Student: What surface does this minibinder cover on the bacterial transcriptional regulator MraZ?

The target sequence is: MDADNFFGTYTPRLDDKSRLFLPAKFRPRLEGGIVLTRGQENCIYGWTTEAFGAFTDRIRETPFTNREARNFVRMLYSGASSEVPDKQGRISIPPVLRTWAGLERDVAVVGAMDRIEIWDARRWDEYSAGQEEQFSDMSDEVMPGIF

The starting binder, 80 residues long, is: SNSPAARARRARLEAKLEAVERRMQNWNERKYIEPIRRAMEAGGEGVSEDEMFNRRMRAVMLYSQMLDWKASVQRWIETQ

In silico complex, binder last:
Amino acid sequence: MDADNFFGTYTPRLDDKSRLFLPAKFRPRLEGGIVLTRGQENCIYGWTTEAFGAFTDRIRETPFTNREARNFVRMLYSGASSEVPDKQGRISIPPVLRTWAGLERDVAVVGAMDRIEIWDARRWDEYSAGQEEQFSDMSDEVMPGIF
Amino acid sequence: SNSPAARARRARLEAKLEAVERRMQNWNERKYIEPIRRAMEAGGEGVSEDEMFNRRMRAVMLYSQMLDWKASVQRWIETQ
């Protein structure tokens, strides 16, 4: 059912205890728990347990050397935190992840289909404004004339 | 269908799929993985562990997108 996907962008604020209200549309899939990890571009990824398992399987498929894979996985798991939303749909953001993402009070919570992403709001605005150019460069180089 | 024309079209799509996978792996290697590896071999100067993680995560995510795309094309081929 399409209610299982994460879509849209929301701009909540962290409270005084560094807790975040999950968007109401995201809560059903996350009420049993969320795995928070370091994400690319210094954001925070939020995964369901199933999505996190699938992601770790894909790490094994990526052509890294064994040492590179071990270093990546160590960094990923050492920053990982399992959180359970409270009765009001809030999750705590651990200090290590707040530091990683440079979080202040204003955050952006972005749906990314099988995961959510938690960004510092200012950094999200800067990143998303630049993404259109980078994607175009990659598409030209990777997929010339495939269709 | 299993006509000769359908088989030929499927073979062309499979060849394009393989080419896309190869280009994506080369792109990831050239743009993200190889520069990190070279910096590490030169003593690691100028590349923090945080930046190394970001680059490896980007490589994983791009390769994952290519795998998803490849699977979608394979399903499309199988329905032709």

Tutor: It covers a hydrophobic patch around the target's Phe55, Phe64, Phe72 and Trp100, bordered by charged Glu41 and Arg58, along with the C-terminal stretch from Met138 to Phe147. The binder's second helix lies on the patch, and its first helix meets that stretch. All the structures and binding changes here are computed, not measured.

Student: Start with the binder's arginine 56 to methionine. In the second helix, Arg56 rests against the target's Phe64 and Phe72. Does the substitution damage binding?

Tutor: It doesn't; predicted binding improves, and this mutant becomes the baseline. Met56 keeps both rings as neighbours and adds the target's Glu68. An uncharged, flexible chain probably suits those aromatic rings better. Elsewhere, the binder's Glu29 meets target Pro63, while binder Arg37 hydrogen-bonds to that proline's backbone and touches target Thr65.

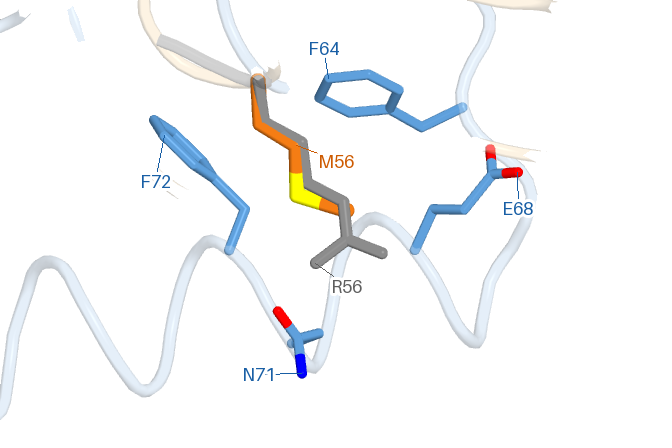
Arginine 56 (gray) to methionine (orange), with target Phe64, Glu68, Asn71 and Phe72 in blue. Here and below, any dashes link polar atoms that lie close in one sampled model; some don't hold up in repeat predictions, and the text doesn't count them.

Student: Phe53, on the same helix, sits among the target's Arg38, Phe72, Met75, Leu76 and Trp100. Should I worry about phenylalanine 53 to glutamate?

Tutor: Yes, binding is predicted to worsen greatly, so Phe53 stays. The mutant cannot be placed reliably on the target, which leaves its contacts unknown. Replacing a large ring with a charge in such a hydrophobic pocket is presumably costly.

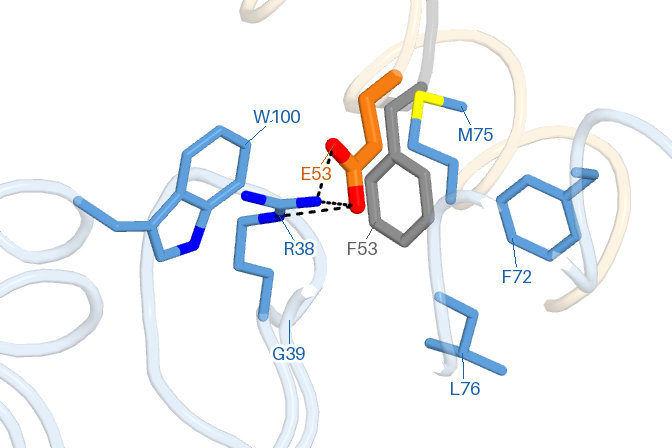
Phenylalanine 53 to glutamate, with target Arg38, Phe72, Met75, Leu76 and Trp100.

Student: Met40, in the binder's first helix, leans on target Arg67 and Glu68. With methionine 40 to phenylalanine, is binding increased, decreased or unchanged?

Tutor: Increased, in the prediction, and the substitution joins the baseline. Phe40 retains those partners and reaches target Asn71, perhaps because a broad ring covers more of that helix. Binder Glu49 and Ala59 gain contact with target Met75 and Phe64 respectively, while binder Glu29 and Tyr63 ease away from target Pro63 and Glu61.

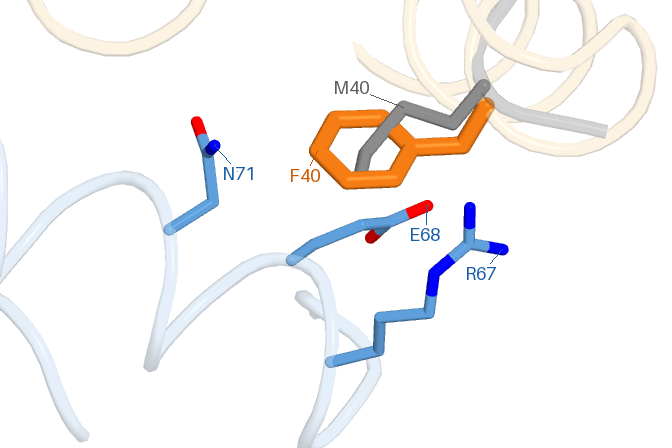
Methionine 40 to phenylalanine, with target Arg67, Glu68 and Asn71.

Student: Nearby, the binder's Ile36 lies against target Glu68. Frankly, is isoleucine 36 to threonine bad news?

Tutor: Yes, modelled binding suffers badly, and Ile36 is kept. Thr36 has no lasting contact with the target, although binder Tyr63 regains target Glu61. The smaller, more polar threonine probably cannot cover the hydrocarbon part of Glu68 as isoleucine does. Even a charged residue offers some nonpolar surface.

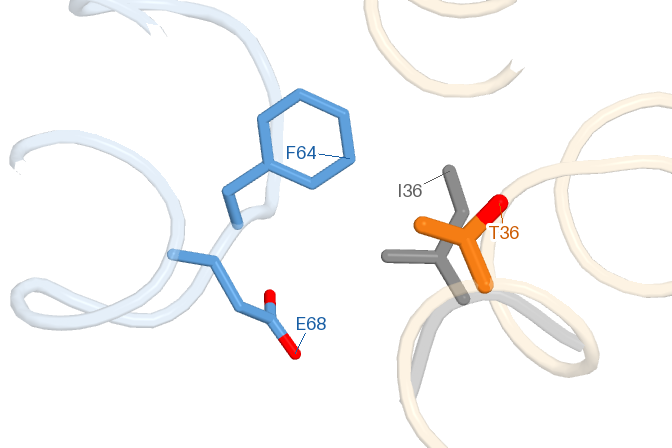
Isoleucine 36 to threonine, with target Phe64 and Glu68.

Student: Met24, in the first helix, touches target Val142. Were the binder to carry methionine 24 to leucine, how would it fare?

Tutor: Likely worse than the baseline, so Met24 remains. Leu24 makes no consistent contact with the target. Both side chains are hydrophobic, but branched leucine may lack methionine's reach and flexibility.

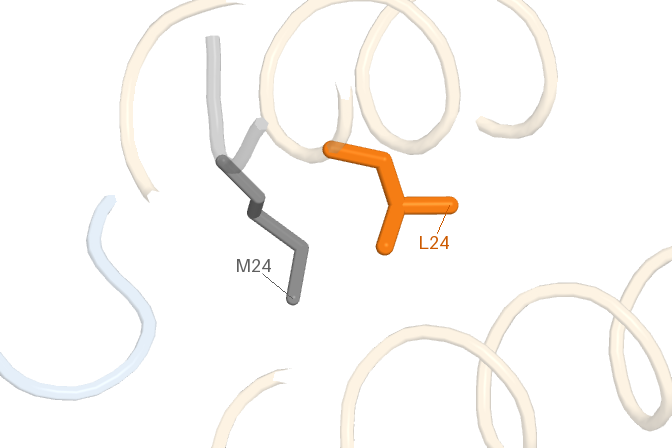
Methionine 24 to leucine, with the old binder laid onto the new pose and no target residue near enough to draw.

Student: Its neighbour Arg23 only grazes target Glu141. What verdict would you give arginine 23 to isoleucine?

Tutor: Neutral; predicted binding is flat, and the baseline stands. Ile23 finds no steady partner on the target, but the arginine apparently has little to give up.

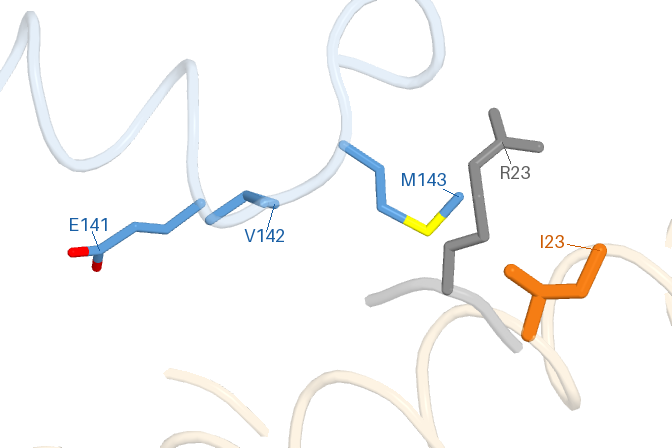
Arginine 23 to isoleucine, with target Glu141, Val142 and Met143.

Student: The binder's Phe40 now covers target Arg67, Glu68 and Asn71. Assess whether phenylalanine 40 to aspartate damages binding.

Tutor: It does; computed binding falls sharply, so Phe40 stays. Asp40 forms a salt bridge with Arg67 but also sits near the negative Glu68. Binder Arg37 and Glu49 lose their packing against target Thr65 and Met75. Repulsion and the missing nonpolar surface probably outweigh the bridge, which fits methionine and phenylalanine both doing better here.

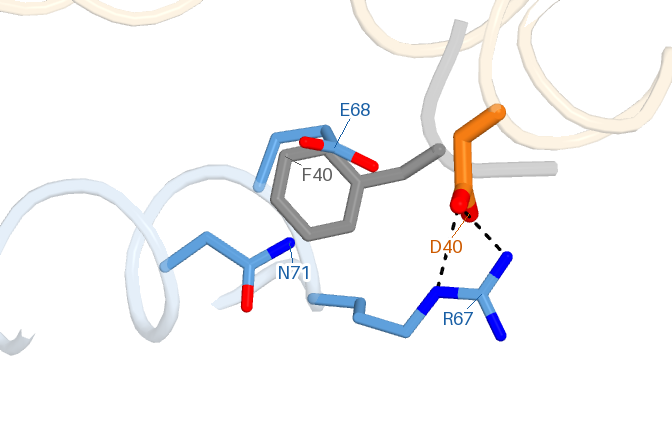
Phenylalanine 40 to aspartate, with target Arg67, Glu68 and Asn71.

Student: Asn28, in the binder's first helix, has no regular contact with the target. Should I worry about asparagine 28 to phenylalanine?

Tutor: No, it is expected to enhance binding, and this mutant is the new baseline. Phe28 settles against target Pro63, and aromatic rings often pair well with proline, a plausible source of the gain. Binder Tyr63 also recovers target Glu61, while binder Met24 leaves target Val142 and binder Ser64 loses a backbone hydrogen bond to target Arg58.

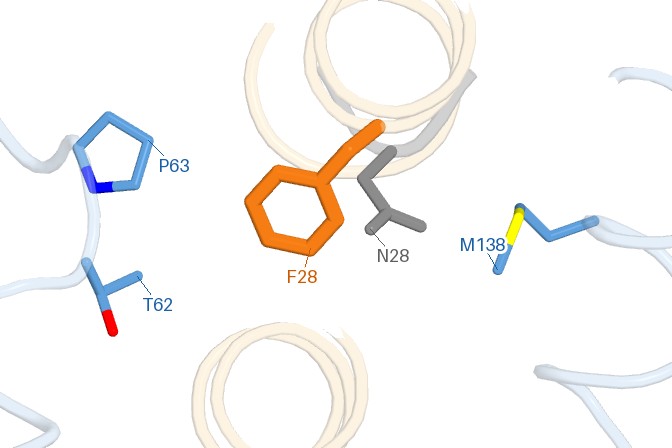
Asparagine 28 to phenylalanine, with target Thr62, Pro63 and Met138.

Student: In this baseline, binder Arg23 touches target Val142 and hydrogen-bonds to its backbone. How would you classify binding after arginine 23 to tryptophan?

Tutor: Essentially unchanged in the prediction, so Arg23 is retained. Trp23 lies against target Met143 and Pro144, while binder Trp27 loses target Val142. With arginine, isoleucine and tryptophan faring alike, the position seems tolerant.

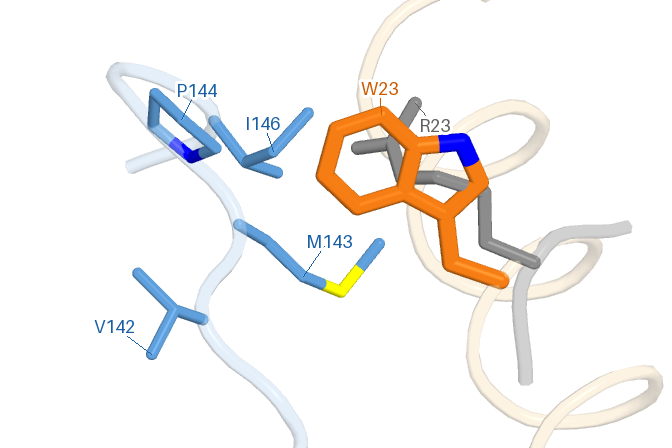
Arginine 23 to tryptophan, with target Val142, Met143, Pro144 and Ile146.

Student: Gln25, also in the first helix, has no stable target contact. Is glutamine 25 to glutamate bad news?

Tutor: No, the prediction is neutral news, and the baseline holds. Glu25 has no steady partner either, so its charge probably lies too far away to matter. Binder Met24 returns to target Val142 without evident benefit.

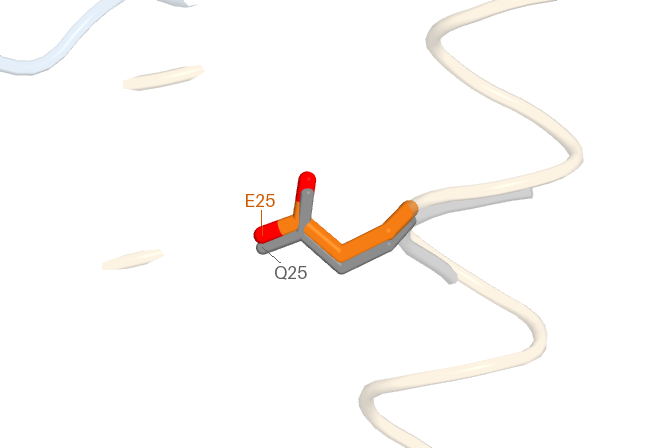
Glutamine 25 to glutamate, with no target residue near enough to draw.

Student: Glu49, in the second helix, just brushes target Met75. How would a binder carrying glutamate 49 to arginine fare?

Tutor: Likely on par with the baseline, which keeps Glu49. Arg49 only skims target Asn71 and Met75, and binder Met24 again meets target Val142. Such light contact with uncharged partners may explain why reversing the charge matters so little.

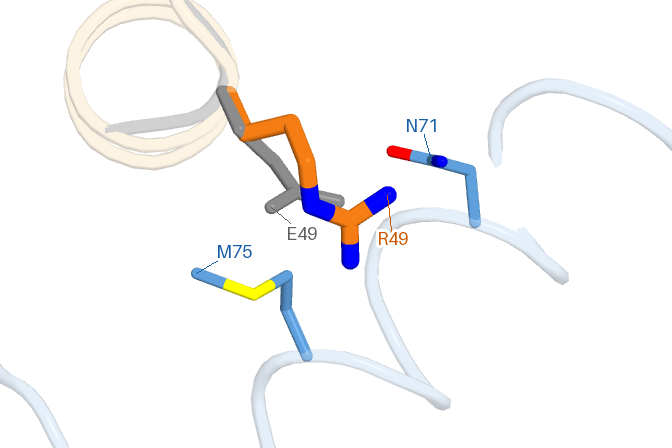
Glutamate 49 to arginine, with target Asn71 and Met75.

Student: Back in the first helix, Glu29 makes glancing contact with target Pro63. What is your verdict on glutamate 29 to glutamine?

Tutor: Neutral; modelled binding is level, and the substitution is left out. Gln29 has no persistent target contact, while binder Met24 picks up target Val142. Neither the charge nor that light touch seems important.

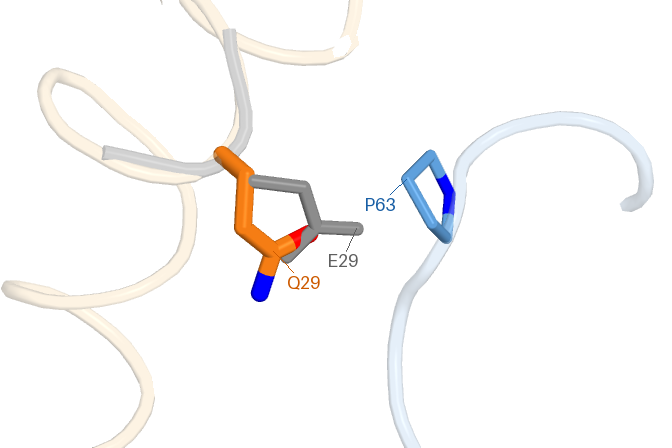
Glutamate 29 to glutamine, with target Pro63.

Student: The binder's Met56 nestles against target Phe64, Glu68 and Phe72. Does methionine 56 to phenylalanine damage binding?

Tutor: It doesn't; predicted binding is stable, and Met56 stays. Phe56 has the same partners, though binder Val20, Ile36 and Arg37 lose contact with target Ile146, Glu68 and Thr65 respectively. The site seems to prefer a hydrophobic side chain to arginine, with no net reward for a ring.

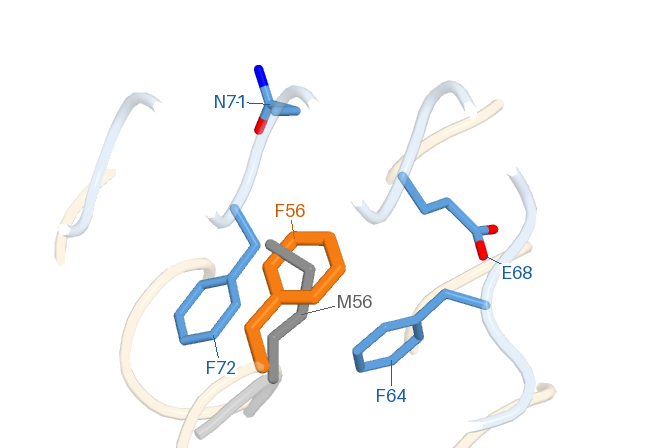
Methionine 56 to phenylalanine, with target Phe64, Glu68, Asn71 and Phe72.

Student: Leu62, in the binder's second helix, contacts target Phe135. Should leucine 62 to isoleucine worry me?

Tutor: No, it is predicted to leave binding alone, and the baseline is unchanged. Ile62 touches target Gln134 instead. Binder Lys31 gains a salt bridge with target Asp137, and binder Met24 meets target Val142. These exchanges may roughly cancel.

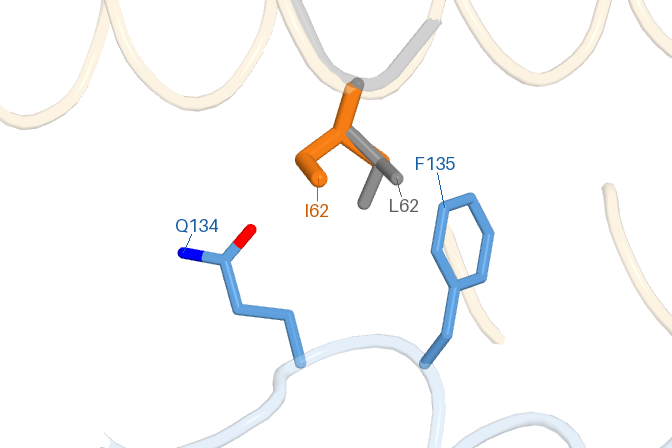
Leucine 62 to isoleucine, with target Gln134 and Phe135.

Student: Val20, in the first helix, sits against the target's Met143, Ile146 and Phe147. Does valine 20 to threonine leave binding increased, decreased or unchanged?

Tutor: About unchanged, as computed, so Val20 remains. Thr20 keeps only Met143, while binder Arg58, Gln65 and Met66 gain target Gln134, Phe135 and Met138 respectively. The target's C-terminal stretch may adjust enough to compensate.

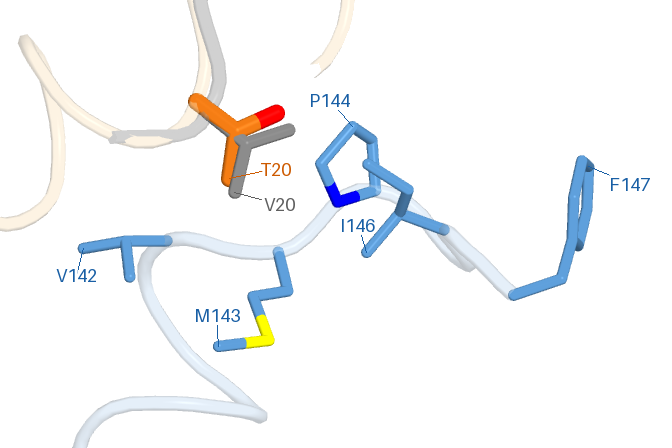
Valine 20 to threonine, with target Val142, Met143, Pro144, Ile146 and Phe147.

Student: Met57, in the second helix, is surrounded by target Gly39, Gln40, Tyr45, Phe55 and Phe72. How would the binder fare with methionine 57 to isoleucine?

Tutor: Likely level with the baseline, which keeps Met57. Ile57 reaches the same residues, suggesting that the pocket accepts either hydrophobic shape. Binder Met24, Arg37 and Met61 add packing against target Val142, Glu68 and Trp47 respectively, with no clear gain.

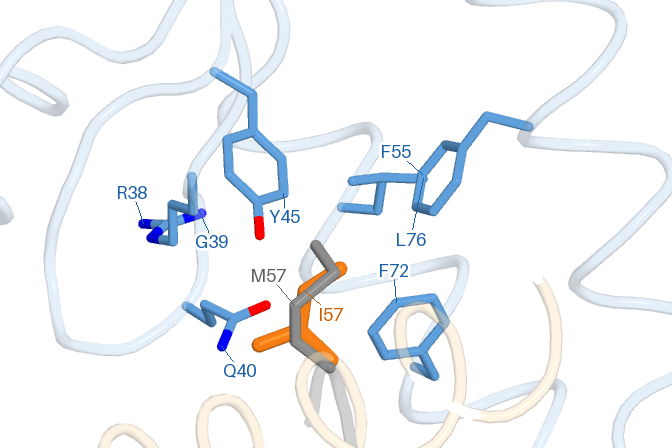
Methionine 57 to isoleucine, with target Gly39, Gln40, Tyr45, Phe55 and Phe72.

Student: Which design comes out best overall?

Tutor: The one combining arginine 56 to methionine, methionine 40 to phenylalanine and asparagine 28 to phenylalanine. Its predicted binding is far better than the starting binder's, and its interface is modelled with confidence.

Its sequence is: SNSPAARARRARLEAKLEAVERRMQNWFERKYIEPIRRAFEAGGEGVSEDEMFNRMMRAVMLYSQMLDWKASVQRWIETQ

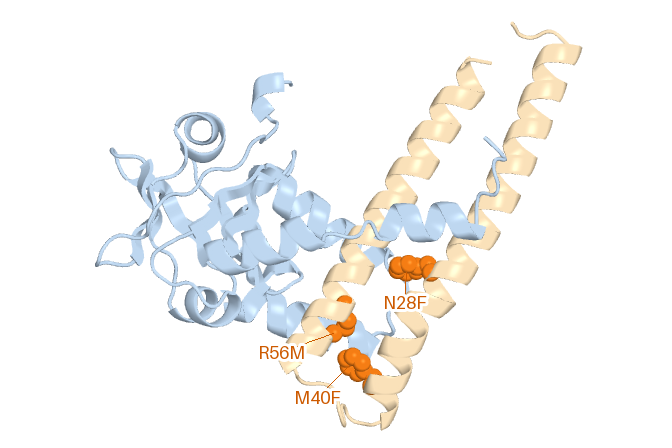
The final complex, with the target pale blue, the binder pale orange and the side chains that differ from the start as orange spheres.

Student: So what does this target want from a binder?

Tutor: The predictions favor a hydrophobic face on the second helix: Phe53 in the pocket by target Phe72 and Trp100, methionine or phenylalanine at 56, and methionine or isoleucine at 57. On the first helix, they favor Phe28 against target Pro63, Ile36 and Phe40 around target Glu68, and methionine over leucine at 24.

Salt bridges surround this core, joining binder Arg30, Arg58 and Asp68 to target Glu141, Glu41 and Arg58 respectively, though no mutant tests them. Binder positions 20, 23, 25, 29, 49 and 62 tolerate the substitutions tried without benefiting. The predictions argue most strongly against a negative charge in place of the ring at 53 or 40, even with a salt bridge on offer at 40, and against a smaller, polar side chain at 36.